A surface made of small nonpolar side chains and scattered acids poses a chemical problem: a binder must fit closely against modest hydrophobic features while accommodating the charges beside them. Such a site, mostly helical, was the target here, on a nuclear transport factor 2 family protein from Nocardioides.

Target sequence: MLDDPHQVVVRALDALAADLADGDVVAAAEHFVAWGSIWGDELREEALGSAEVAAYLTHVVRGPHTLRWDVEQSWACRRASQVWFVADADVVLRPRGTDGPSERRAARVSGVLVADGGRWRFELFAGFQAAVLPPLRLVGVSP

Starting nanobody: DVQLVESGGGLVQPGGSLRLSCAASESILTTSPIAWYRQGPGEQRELVAVIFPSGALYYADSVKGRFTISRDNAKNMVYLLMSNLRPEDTAVYYCNRSEKGPWGQGTQVTVSS

In silico complex, binder last:
């Protein structure tokens, strides 16, 4: 039974956000394939492969906010064992460890999900840095 | 029900070395990442190093260049070689597949003169 590409995207974003909210870097990194990547908005802002992805996600979970994507609309298509997508979402930011107010910021995320090991994993994720997330350049993922 | 058992801790002087071992009860190293965590007195548990199924390695900034994670898939073992140890490396060390538990007893590393 083929999953709806939109639901594949929503579930993948929700699962990643849940592990990040739990502070579980190893579980969060497993939402990416070994060659998976996160791309920022500026030149030299990228995390390539499991180690660099884990390094960036470590900085995300240590940040002052949790995040989740509240998807409003997606444009997704299935191509063989991949789902290619663009999604318009609110990034919902909650302060960690306090009952401060949530913030919502509109963002566009895009990427590629691949079927791997019985689950959908990100091969490419762009737009991750929206809002208050640490910049990829700051984490120094390129030695 | 995979069990991970830590061993190899002890008391060492600053600048010394130790090798920790993580024994897995089943053959999981080619399908699951294995990570070392540590928890110092009164501190939160922190991620130290990860070995991914692909063989890719991650190290926390505080241990880069001093610690080396490795594995022996045939023996279901993951190792953490700790070199140039500092008093701030003093902690109980755990290996696990994620932060969600269950956690083993860990192995105590104490760095003191």
């Amino acid at each position: 039974m083929l999953d709806d590409p939109h639901q594949v995207v929503v579930r993948a974003l929700d699962a990643l956000a849940a592990d990040l909210a739990d502070g579980d870097v190893v579980a969060a990194a497993e939402h990416f394939v070994a060659w998976g990547s996160i791309w920022g908005d500026e030149l030299r802002e990228e995390a390539l492969g499991s180690a660099e992805v884990a390094a960036y996600l470590t900085h995300v979970v240590r940040g002052p906010h949790t995040l989740r994507w509240d998807v409003e609309q997606s444009w997704a298509c299935r191509r063989a064992s991949q789902v290619w997508f663009v999604a318009d979402a609110d990034v919902v930011l909650r302060p960690r460890g306090t009952d401060g107010p949530s913030e919502r910021r509109a963002a566009r995320v895009s990427g590629v999900l691949v079927a791997d090991g019985g689950r959908w994993r990100f091969e490419l994720f762009a737009g991750f840095q929206a809002a208050v997330l640490p910049p990829l350049r700051l984490v120094g993922v390129s030695p | 029900d995979v069990q991970l058992v830590e061993s190899g801790g002890g008391l060492v002087q600053p600048g010394g070395s130790l090798r920790l071992s993580c024994a897995a009860s089943e053959s999981i190293l080619t399908t699951s990442p294995i990570a070392w965590y540590r928890q110092g007195p009164g501190e939160q548990r922190e991620l130290v190093a990860v070995i991914f199924p692909s063989g890719a390695l991650y190290y926390a900034d505080s241990v880069k260049g001093r610690f080396t994670i490795s594995r022996d898939n045939a023996k279901n073992m993951v190792y953490l070689l700790m070199s140039n140890l500092r008093p701030e490396d003093t902690a109980v060390y755990y290996c696990n597949r994620s932060e969600k538990g269950p956690w083993g007893q860990g192995t105590q590393v104490t760095v003191s003169s």

Residues are numbered sequentially along each chain, not by an antibody scheme. However plausible they seem, all structures and binding effects described here were computed, not measured.

At the start, binder Pro33 rested on target Val26 and Glu30, and framework Leu47 on target Val25 and Val26. In the binder's CDR2 loop, Phe52 and Tyr58 met the target's helical residues, while Glu99 and Lys100 in CDR3 met its aspartates.

## Step 1: Ser54 and Leu57

Versus the starting nanobody, a variant with aspartate in place of Ser54 and isoleucine in place of Leu57 was predicted to bind better. Ser54 had only brushed target Ala34 and Ser50, whereas aspartate settled against Ala34. Position 57 stayed peripheral, and binder Tyr58 gained packing against target Thr58. Either substitution could have been responsible, and both entered the working design.

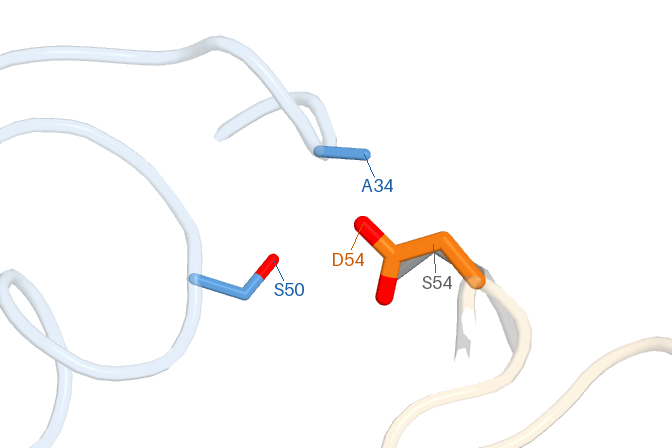
Aspartate (orange) in place of Ser54 (gray), with target Ala34 and Ser50 (blue). Only one of the repeated predictions is pictured each time, with dashes for its possible hydrogen bonds; some don't hold up in repeat predictions, and the text doesn't count them.

## Step 2: Phe52 and Ala56

The predicted affinity conferred by histidine in place of Phe52 and leucine in place of Ala56 trailed far behind that of the working design. Phe52 had covered target Ala29, Ser50 and Ala54, with Ala56 grazing target Ser50 and Ala51. The variant could not be placed reliably and was dropped. A more polar ring may have suited the alanines poorly, or leucine may have crowded the edge.

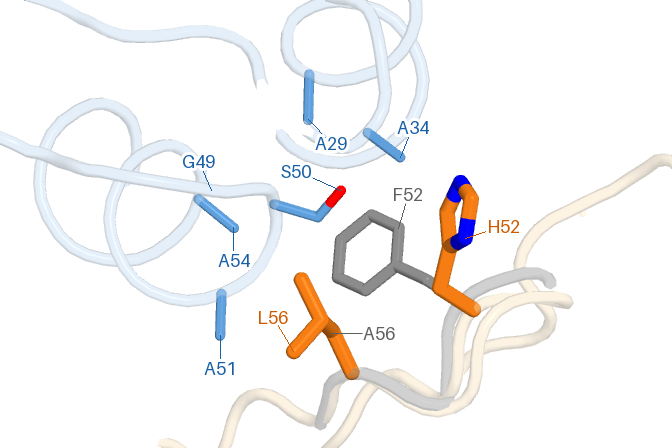
His52 and Leu56 overlaid on the earlier pose, near target Ala29, Ser50, Ala51 and Ala54.

## Step 3: Glu99

Here methionine in place of Glu99 was examined, and modelled binding was enhanced. Both residues lay against target Asp24 and made a backbone hydrogen bond to it, but binder Ser98 now also nestled against target Val26 and Ala27. That added packing may explain the gain, perhaps with some relief of charge repulsion. Methionine was kept.

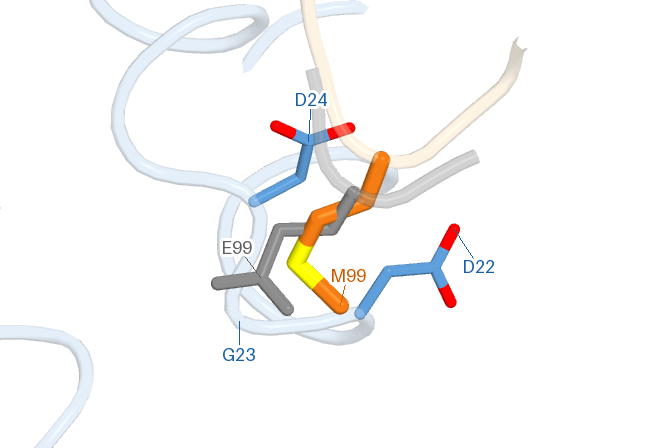
Methionine in place of Glu99, beside target Asp22, Gly23 and Asp24.

## Step 4: Ala35 and Arg97

Compared with the working design, asparagine in place of Ala35 with isoleucine in place of Arg97 gave far worse predicted binding. Both original residues had skimmed target Val26; asparagine pressed closer, while isoleucine made no lasting contact. Binder Met99 reached target Gly23, and binder Lys100 paired with target Asp22. However, Ser98's packing and Met99's backbone hydrogen bond disappeared, which possibly outweighed those gains. Neither substitution was retained.

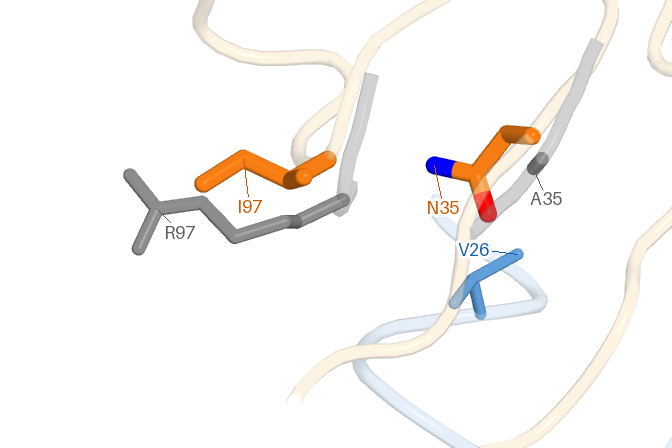
Asparagine in place of Ala35 and isoleucine in place of Arg97, with target Val26.

## Step 5: Ile34 and Ala56

With valine in place of Ile34 and serine in place of Ala56, computed affinity roughly equalled that of the working design. Neither residue at position 34 engaged the target consistently, and serine grazed target Ser50 and Ala51 just as alanine had. The working design stayed as it was.

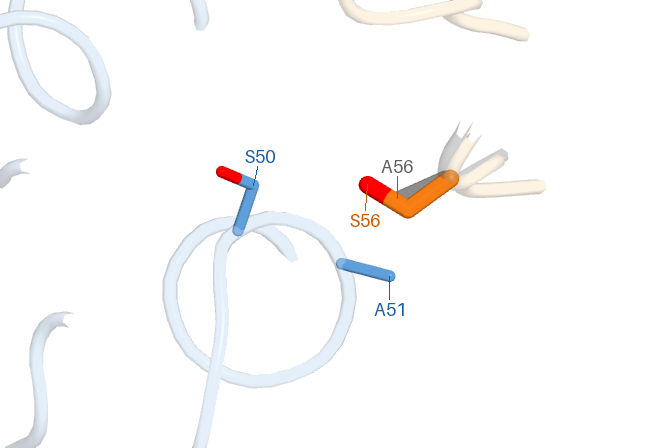
Serine in place of Ala56, beside target Ser50 and Ala51.

## Step 6: Arg97

Glycine in place of Arg97 came next, and it sharply diminished expected binding. Both residues made only glancing contact with target Val26. As in step 4, binder Lys100 gained a salt bridge to target Asp22 while binder Ser98 came away from target Val26 and Ala27. Arginine, which was retained, may therefore have worked indirectly by supporting the shape of CDR3.

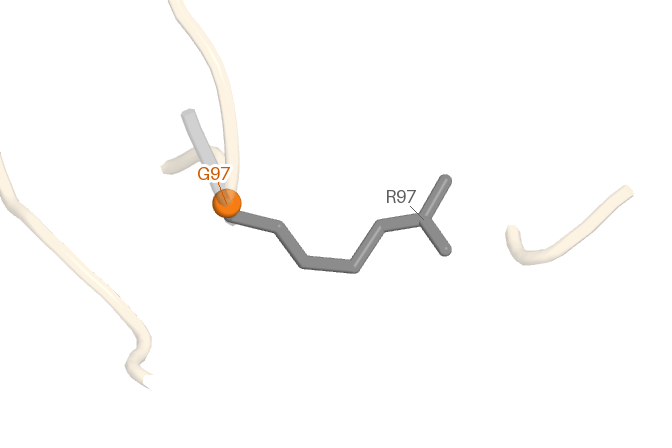
Glycine in place of Arg97, with no target residue near enough to be drawn.

## Step 7: Val50 and Gly55

Versus the working design, a variant with isoleucine in place of Val50 and aspartate in place of Gly55 was modelled to bind better. Position 50 leaned on target Val26 before and after, and position 55 formed no stable contact. Isoleucine's extra carbon may have improved the nonpolar fit, but the contacts did not reveal which substitution mattered. Both were carried forward.

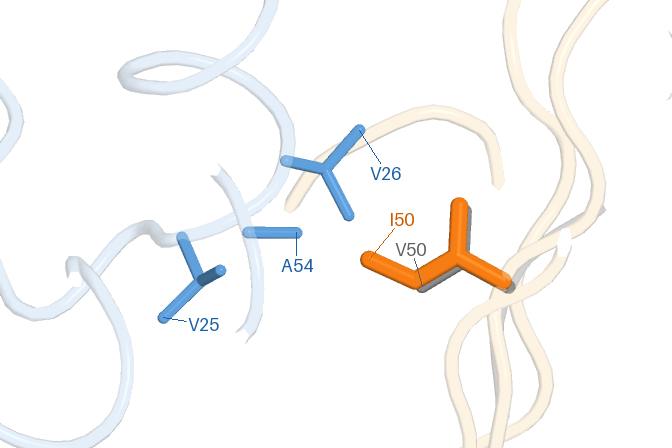
Isoleucine in place of Val50, with target Val25, Val26 and Ala54.

## Step 8: Phe52 and Ile57

The affinity predicted for arginine in place of Phe52 and glutamate in place of Ile57 fell far below that of the working design. Ile57 had scarcely reached target Ala51, but Phe52 had lain across target Ala29, Ser50 and Ala54. No dependable pose emerged, perhaps because alanines offer nothing to offset a buried charge. The pair was discarded.

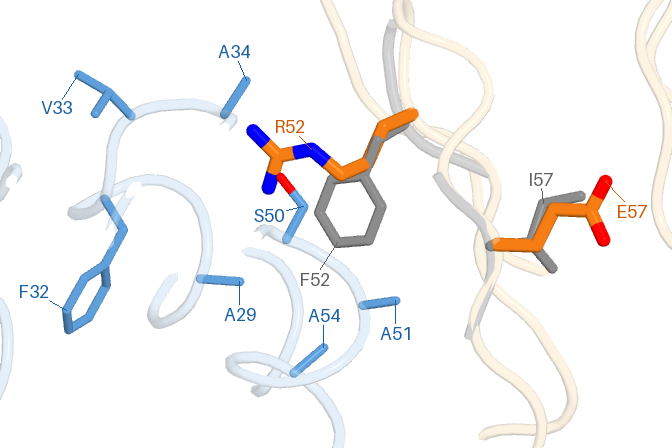
Arg52 and Glu57 overlaid on the earlier pose, near target Ala29, Ser50, Ala51 and Ala54.

## Step 9: Met99 and Gly101

This step examined glutamate in place of Met99 with histidine in place of Gly101, and predicted binding was enhanced. Glutamate kept the packing and backbone hydrogen bond at target Asp24 but brought a like charge close, and binder Lys100 lost its salt bridge to that aspartate. Position 101 had no persistent target contact either way.

These contacts did not explain the gain. Given step 3, histidine may have helped indirectly, but it was never tried alone. Both substitutions were adopted.

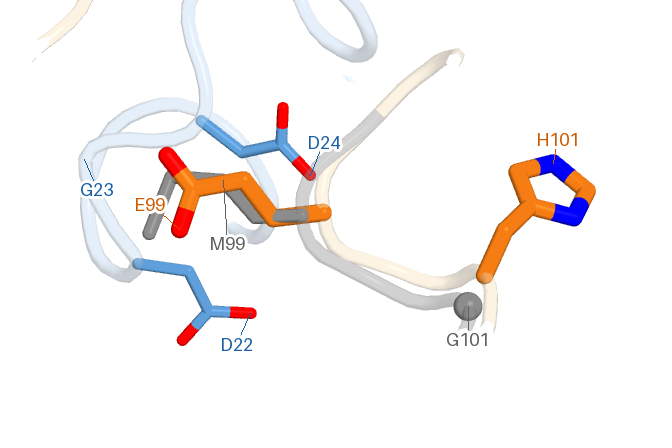
Glutamate in place of Met99 and histidine in place of Gly101, with target Asp22, Gly23 and Asp24.

## Step 10: Pro33

Relative to the working design, tyrosine in place of Pro33 gave far worse computed binding. Tyrosine kept proline's contacts with target Val26 and Glu30, reached target Ala29 and hydrogen-bonded to the backbone of target Phe32. Binder Phe52, however, lost its hold on Ala29, suggesting that the two rings competed for space. Proline stayed.

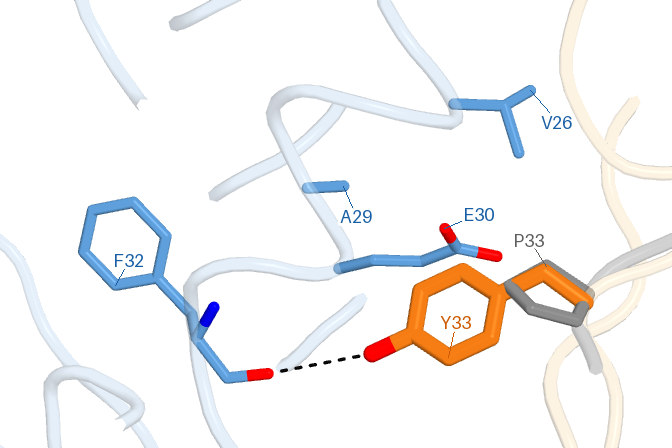
Tyrosine in place of Pro33, with target Val26, Ala29, Glu30 and Phe32.

## Step 11: Pro33 again

The modelled affinity conferred by tryptophan in place of Pro33 trailed that of the working design by a wide margin. Tryptophan likewise added target Ala29 to proline's contacts, while binder Phe52 exchanged that alanine for target Ala51. Two large rings had now shown the same pattern, so the compact proline, again retained, probably left Phe52 the room it needed.

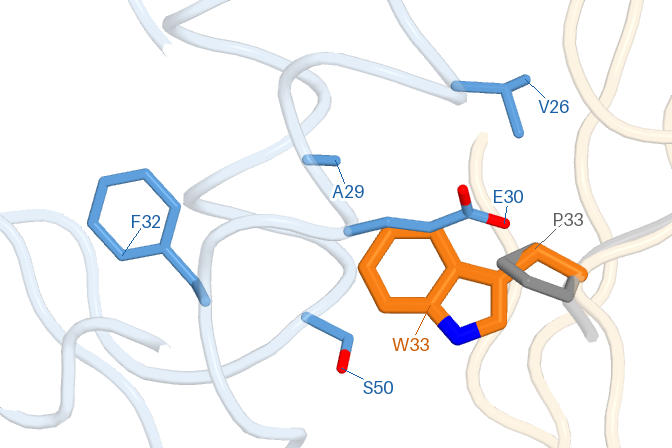
Tryptophan in place of Pro33, with target Val26, Ala29, Glu30, Phe32 and Ser50.

## Step 12: Phe52 and Asp54

Valine in place of Phe52 was examined with glutamate in place of Asp54, and expected binding was greatly diminished. By now Asp54 only brushed target Ala34 and Ser50, while Phe52 still spanned target Ala29, Ser50 and Ala54. The variant found no convincing pose and was set aside. Valine, though nonpolar, may have been too short, but glutamate's share was unknown.

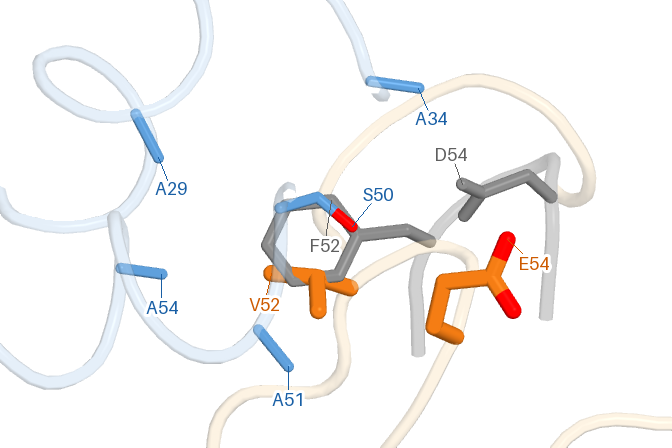
Valine in place of Phe52 and glutamate in place of Asp54, near target Ala29, Ala34, Ser50 and Ala54.

## Step 13: Ala35 and Phe52

Against the working design, a variant with lysine in place of Ala35 and glycine in place of Phe52 was predicted to bind far worse. Glycine removed the ring that had covered the target's alanines, and lysine put a long, charged chain where alanine had skimmed target Val26. Either could explain why the variant's placement was uncertain, and neither was kept.

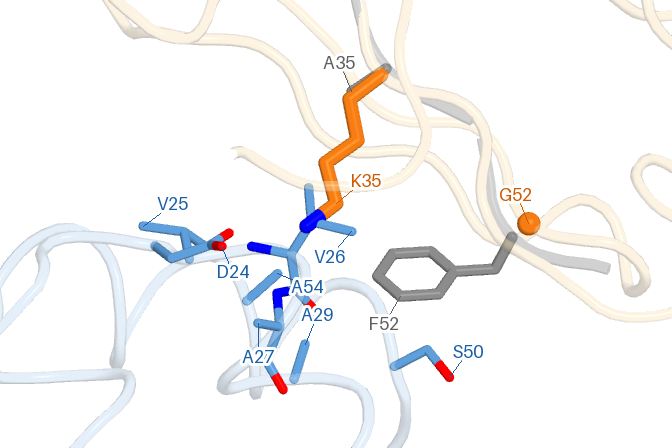
Gly52 and Lys35 overlaid on the earlier pose, near target Val26, Ala29, Ser50 and Ala54.

## Step 14: Ala35 and Ser98

With isoleucine in place of Ala35 and arginine in place of Ser98, computed affinity fell far short of the working design's. Ser98 had fitted against target Val26 and Ala27, and Ala35 had lightly touched the same valine. Enlarging both may have overfilled that space, although there was no trustworthy pose to confirm it. The pair was dropped.

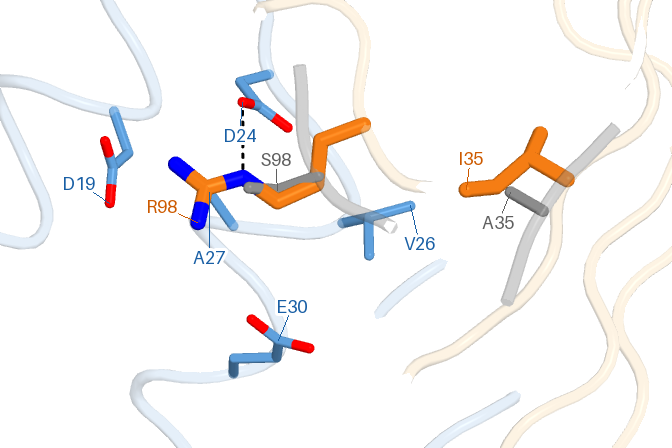
Arginine in place of Ser98 and isoleucine in place of Ala35, near target Asp24, Val26, Ala27 and Glu30.

## Step 15: Ile50 and Ser98

Here threonine in place of Ile50 accompanied arginine in place of Ser98, and modelled binding was much diminished. Both original residues had contacted target Val26, and the variant could not be positioned with confidence. Arginine was shared with step 14, which cast suspicion on its bulk, but a smaller, polar threonine could also have suited the valine poorly. Neither was adopted.

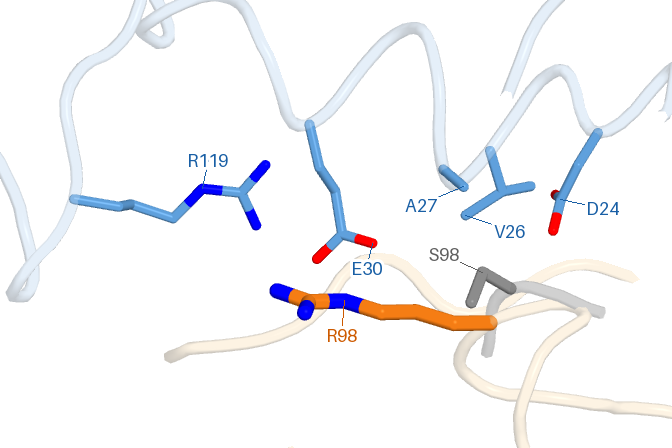
Arginine in place of Ser98, overlaid on the earlier pose, near target Asp24, Val26, Ala27 and Glu30.

## Step 16: Phe52 and Glu99

Versus the working design, glutamine in place of Phe52 with tyrosine in place of Glu99 gave far worse predicted binding. Glutamine held target Ser50 but lost target Ala29 and Ala54. Tyrosine kept the packing and backbone bond at target Asp24, and it lay against target Gly23 and hydrogen-bonded to its backbone. The pose shifted, costing binder Tyr58 its contact with target Ala54 and its hydrogen bond to target Thr58. A loosened CDR2 seemed the likeliest cause, and both substitutions were left behind.

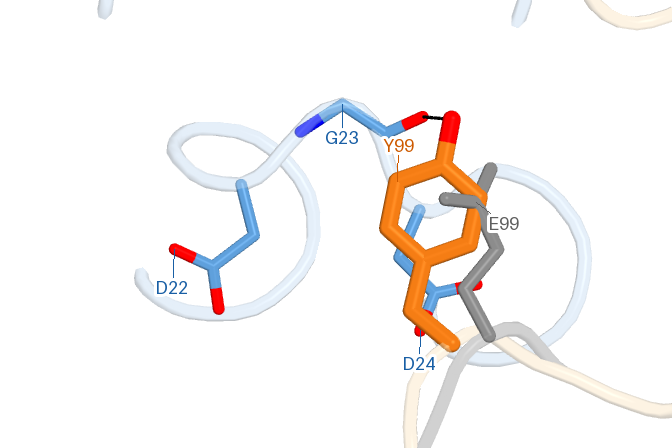
Tyrosine in place of Glu99, beside target Asp22, Gly23 and Asp24.

## The resulting design

The best design was the one formed in step 9, with Ile50, Asp54, Asp55, Ile57 and His101 differing from the start. It had a confidently modelled interface and was predicted to bind far better than the starting nanobody.

Final sequence: DVQLVESGGGLVQPGGSLRLSCAASESILTTSPIAWYRQGPGEQRELVAIIFPDDAIYYADSVKGRFTISRDNAKNMVYLLMSNLRPEDTAVYYCNRSEKHPWGQGTQVTVSS

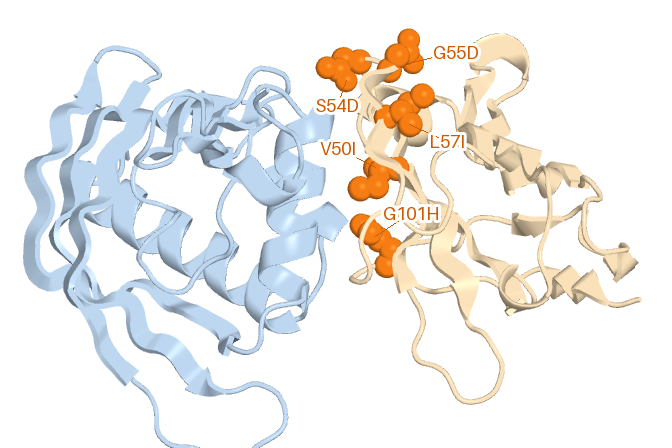
The final complex, with the target pale blue, the binder pale orange and the side chains that differ from the start as orange spheres.

The predictions favored a close, largely nonpolar fit. Binder Phe52 covered target Ala29, Ser50 and Ala54, and every replacement fared far worse, although each came with a second substitution. Binder Tyr58, never varied, supplied a ring for target Ala54 and Ala55 and a hydrogen bond to target Thr58. Around target Val25 and Val26, the favored binder had aliphatic Leu47 and Ile50 alongside compact Pro33, Ala35 and Ser98.

At the acidic edge, binder Lys100 paired with target Asp19, while position 99 made its backbone bond to target Asp24 as either glutamate or methionine. The predictions argued against large rings at binder position 33, against removing Arg97 despite its slight contact, and, less certainly, against replacing Phe52 or adding bulk at positions 35 and 98.